Mutating a minibinder against heme oxygenase

The lone tryptophan in this sequence of heme oxygenase, a heme-degrading enzyme from Bacteroidota, sat in a mostly helical binding site with both hydrophobic and charged neighbors. A 68-residue minibinder covered that site with its second and third helices and the loop between them. All structures and binding effects described here came from computer prediction, not from experiments.

Target sequence: MKTERLKEATKDLHQQVEEENLARFIMDHSMDVETYKLLLLQNFLAYQKTENAIAPFIKGYQGQKHKQLQKDLEQLKISKFAPEFEFSCNSRAEAFGAAYVVEGSALGGMVLARNIKKCAGLSSIEKHHFFNGDKDSLKAWNDFKNELSQQDFSEKEQEEALEKAKDTFRFFREVFRMERTVLHS

Starting binder: SREEIDRLIRRLAAQGNDIYGPDGRIDPIAAARAIYHFMRDAQDNSLEELEEINAAAEELIRELEEAQ

Each round mutated the current lead, initially the starting binder. Residues belong to the binder unless marked as the target's.

1. L50V shortened a helix 3 leucine that rested against target L107. According to the prediction, the variant bound far worse than the current lead. V50 touched target L138 instead, and D44 lost its salt bridge to target K7. Valine probably lacked the reach to cover target L107.

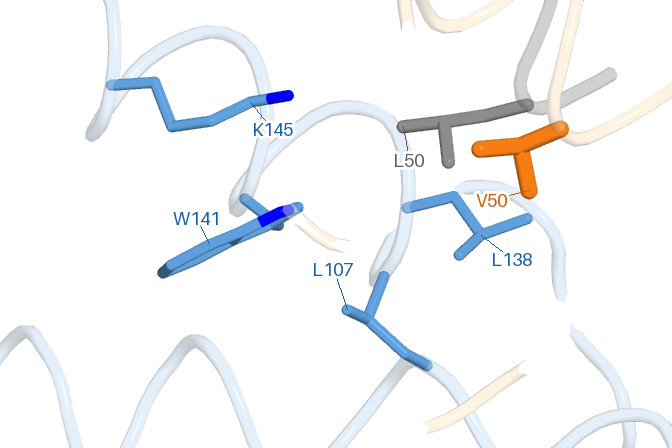
L50V near target L107 and L138, with the old side chain gray, the new one orange and target residues blue. In every panel, a dashed line is a polar contact in that particular model; the text follows the consensus of the predictions, so the two can differ.

2. M39N replaced a helix 2 methionine lying against target L107 and V111. In simulations of the complex, the variant was predicted to bind less favorably than the lead. N39 only grazed that patch, suggesting that a short, polar amide was a poor match for it.

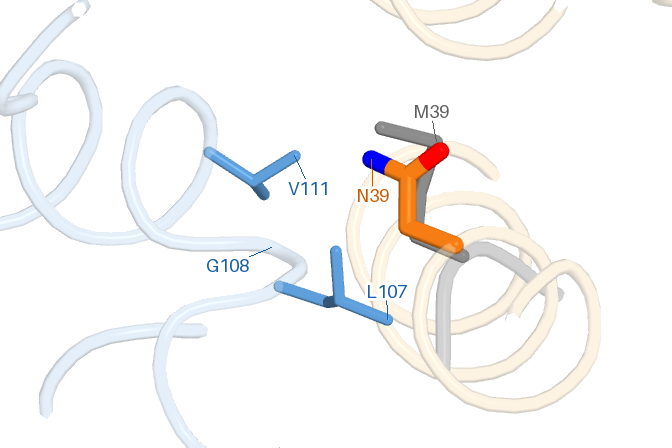
M39N with target L107, G108 and V111.

3. A42L+L47S+E65R changed a loop alanine that brushed target L107, a helix 3 leucine against target L138 and N142, and a glutamate paired with target K118. The predicted interaction was severely undermined, and no reliable pose emerged. Crowding, lost packing and charge repulsion were all plausible, but could not be separated.

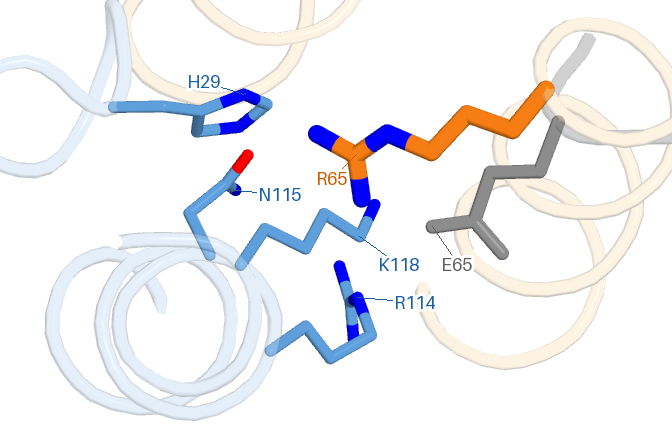
E65R overlaid on the lead's pose, near target R114, N115 and K118.

4. Q43P replaced a loop glutamine that touched target W141 and made backbone hydrogen bonds to target W141 and K145. Modeling suggested that the binder gained affinity, and this became the current lead. P43 kept the bond to target W141 and met target L107, while A42 settled against target Y100 and W141. Proline restricts the backbone and may have favored a loop shape that fitted.

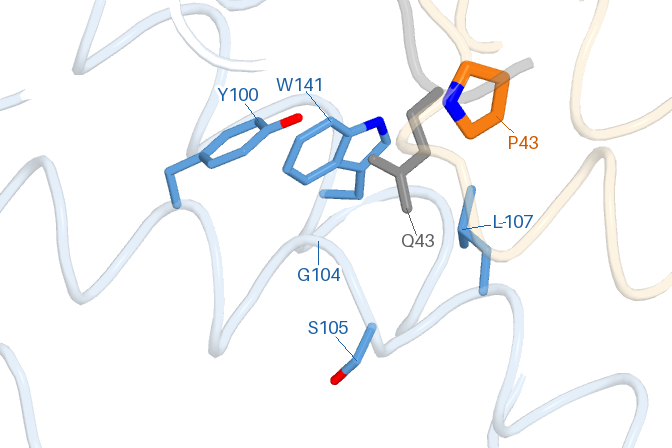
Q43P among target Y100, L107 and W141.

5. R40E+A42G+D44T altered a helix 2 arginine bonded to target Q15 and E18, the alanine against target Y100 and W141, and a loop aspartate beside target E4. Binding was expected to fall sharply relative to the lead. The binder could not be placed with confidence; an acid facing target E18 was one possible cause.

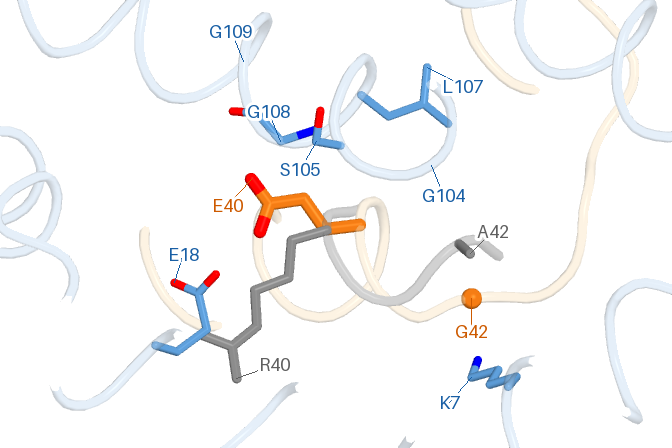
R40E and A42G overlaid on the lead's pose, near target E18, G104 and L107.

6. R40K+D41L+P43M changed the same arginine, an aspartate with a backbone hydrogen bond to target K7, and the proline against target L107. The prediction showed a large loss in affinity, with no dependable pose. Keeping a positive charge at position 40 was apparently not enough alongside the other two mutations.

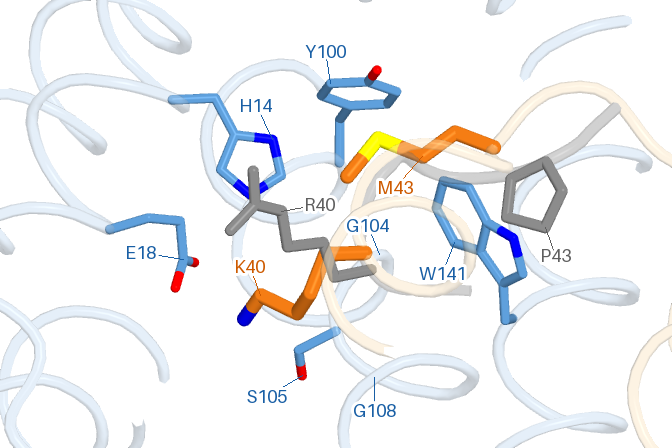
R40K and P43M with target H14, E18, Y100 and W141.

7. M39E+A42N+I61V replaced the methionine on target L107 and V111, the alanine on target Y100 and W141, and a helix 3 isoleucine skimming target K118. The variant was predicted to bind worse than the lead. E39 hydrogen-bonded to target W141 and the target L107 backbone, but N42 found no stable partner. The new bonds may not have repaid the cost of putting a charge on a hydrophobic patch.

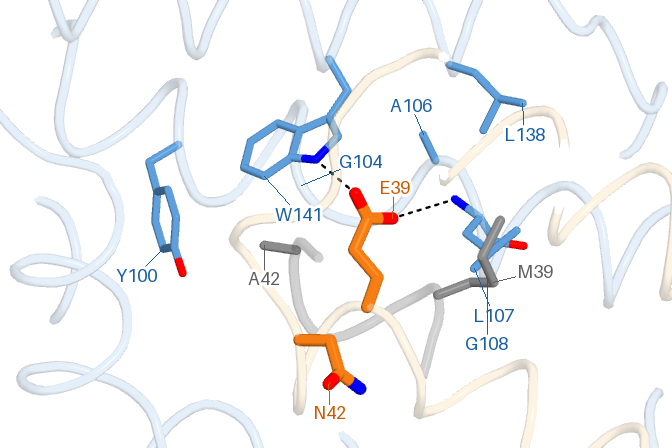
M39E and A42N with target Y100, L107 and W141.

8. E65D shortened the helix 3 glutamate paired with target K118. In complex with the target, the variant was computed to bind less favorably than the lead. The salt bridge survived, but N54 lost its hydrogen bond to target R114, and R62 came near that same positive residue. The shorter acid perhaps held its partner at the expense of the helix's placement.

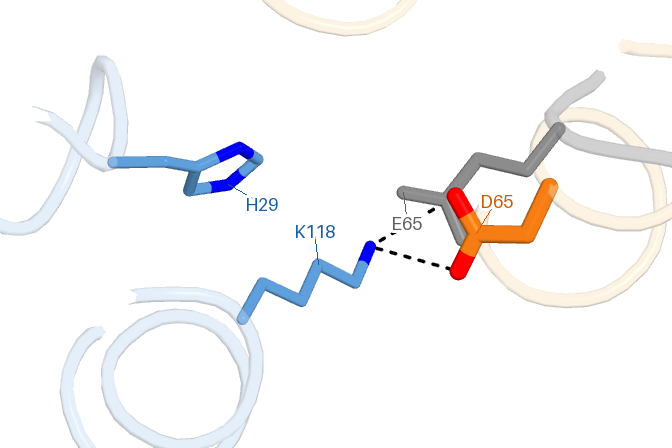
E65D with target H29 and K118.

9. I29L+R33L+A57P changed two helix 2 residues that met target D28, by packing and by a salt bridge respectively, and a helix 3 alanine grazing target R114. The computed interaction was badly weakened, leaving no trustworthy pose. Proline within a helix was an obvious suspect, as was removing the salt bridge.

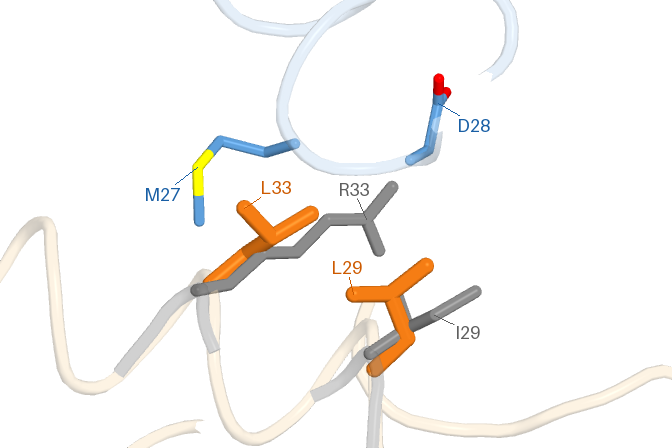
I29L and R33L with target M27 and D28.

10. R33F+A57G+E58S replaced that arginine and alanine, plus a helix 3 glutamate salt-bridged to target R114. Modeling suggested that the binder lost much of its affinity. The pose shifted: F33 only brushed target E18, and Y36 left target M27 and V111, although S58 hydrogen-bonded to target R114. Losing two salt bridges may have let the binder slide.

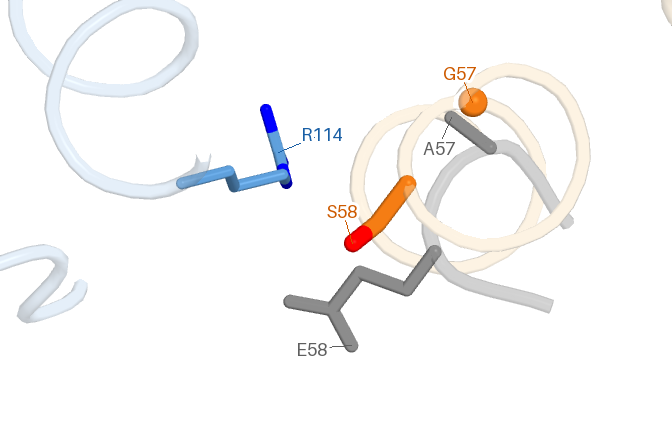
E58S and A57G with target R114.

11. R40V alone removed the arginine bonded to target Q15 and E18. Binding was expected to decrease relative to the lead. V40 leaned on target H14, and A42 came away from target Y100 and W141. A small hydrophobic contact apparently could not replace the charge pair.

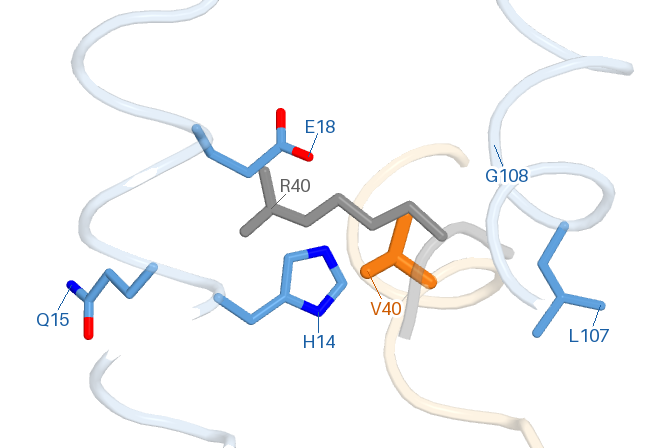
R40V with target H14, Q15 and E18.

12. R33I+R40L+E51G replaced the arginines paired with target D28 and E18, and a helix 3 glutamate touching target L138. Predicted affinity dropped far below the lead's, and no convincing pose was found. This fitted a need for positive charge on helix 2, though glycine could also have loosened helix 3.

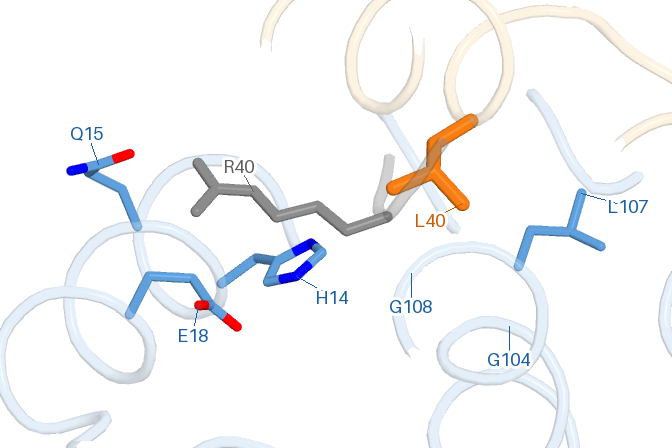
R40L overlaid on the lead's pose, near target H14, Q15 and E18.

13. A32R lengthened a helix 2 alanine that scarcely reached target M27, V111 and N115. According to the prediction, it bound about as well as the lead, which stayed unchanged. R32 hydrogen-bonded to the target M27 backbone and touched target H29. Losses elsewhere, including the bond from R40 to target Q15, may have offset those gains.

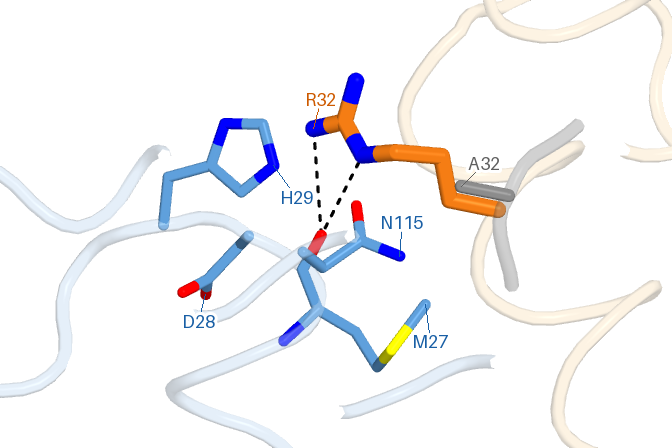
A32R with target M27, D28 and H29.

14. N45R replaced a loop asparagine with a backbone hydrogen bond to target K145. In simulations, the variant was predicted to bind less favorably than the lead. That bond remained, but A42 lost target Y100 and W141, and P43 lost target L107. The cost seemed to lie in how the loop sat.

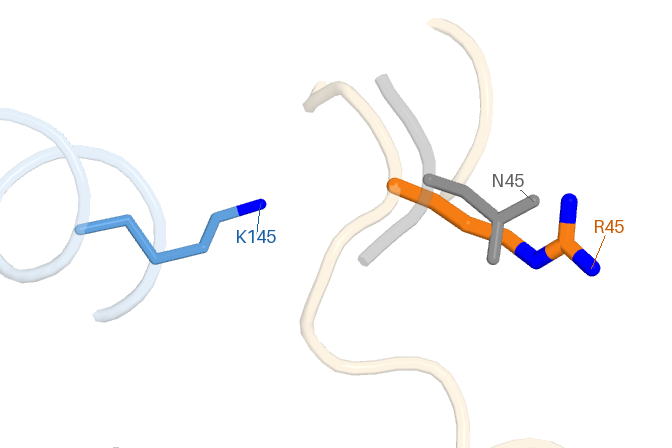
N45R with target K145.

15. E58D shortened the glutamate salt-bridged to target R114. The modeled interaction was undermined. D58 still touched that arginine but no longer formed the bridge, probably because aspartate is one methylene shorter.

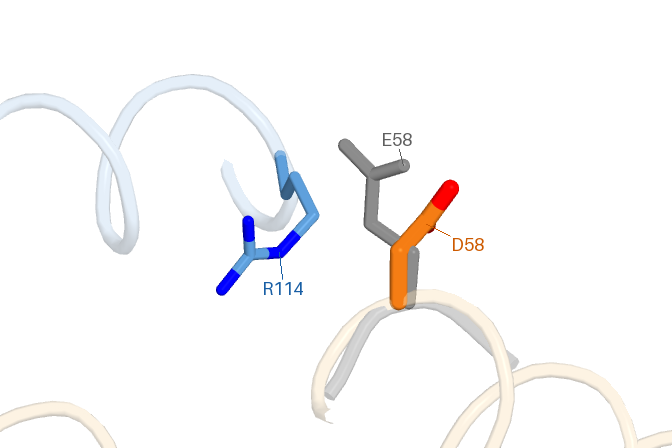
E58D with target R114.

16. A32R+A57G+I61E changed three residues with only glancing contacts, near target M27, R114 and K118 respectively. Modeling suggested that the binder gained affinity, and this became the current lead. R32 engaged target M27 and H29, while G57 stayed marginal. E61 hydrogen-bonded to target N115 and took over the salt bridge to target R114 from E58. Since A32R alone had been neutral, I61E was a plausible contributor, but it was never isolated.

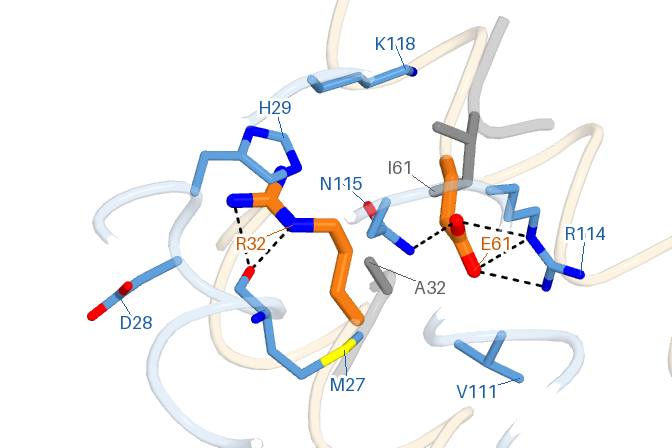
A32R and I61E with target M27, H29, R114 and N115.

17. I29N+R32L+E58S replaced the isoleucine on target D28, the new arginine on target M27 and H29, and the glutamate against target R114. Binding was expected to decrease steeply relative to the lead. All three new side chains made only faint contact, R33 lost its bridge to target D28, and I35 left target V111. Helix 2 appeared to have loosened its hold.

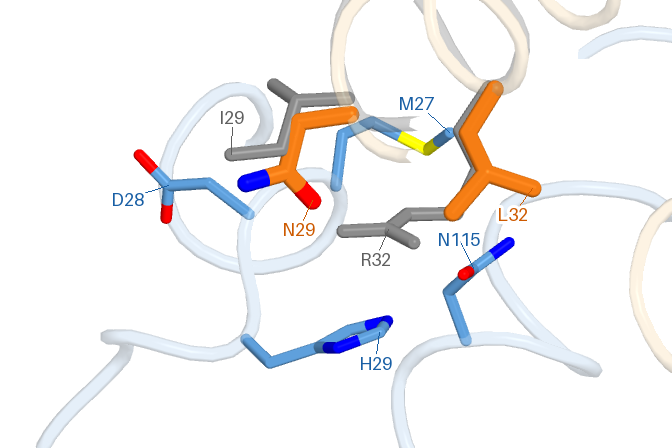
R32L and I29N with target M27, D28 and H29.

The best design overall came from round 16 and carried A32R+Q43P+A57G+I61E. It was predicted to bind far better than the starting binder, with a confidently modeled interface.

Final binder: SREEIDRLIRRLAAQGNDIYGPDGRIDPIAARRAIYHFMRDAPDNSLEELEEINAAGEELERELEEAQ

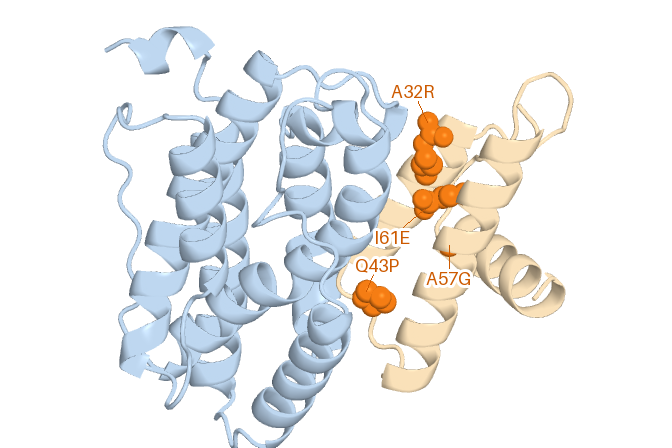
The final complex, with the target pale blue, the binder pale orange and side chains that differ from the start as orange spheres.

For this target, the predictions favored a hydrophobic center on helix 2, with I35, Y36 and M39 covering target M27, L107, V111 and L112. Around it they favored long, complementary charges: arginines at 33 and 40 for target D28 and E18, and glutamates at 58, 61 and 65 along target R114 and K118. R32 added contacts but improved predicted binding only as part of a combination. The preferred loop had alanine at 42 and proline at 43 beside target W141, followed on helix 3 by leucines at 47 and 50.

The single mutations argued against shortening L50, E58 or E65, putting a short polar residue at 39, trading R40 for a small hydrophobe, or placing arginine at 45. Removing R33, replacing A42 and putting proline in helix 3 also looked unfavorable, though that evidence came only from combined mutations.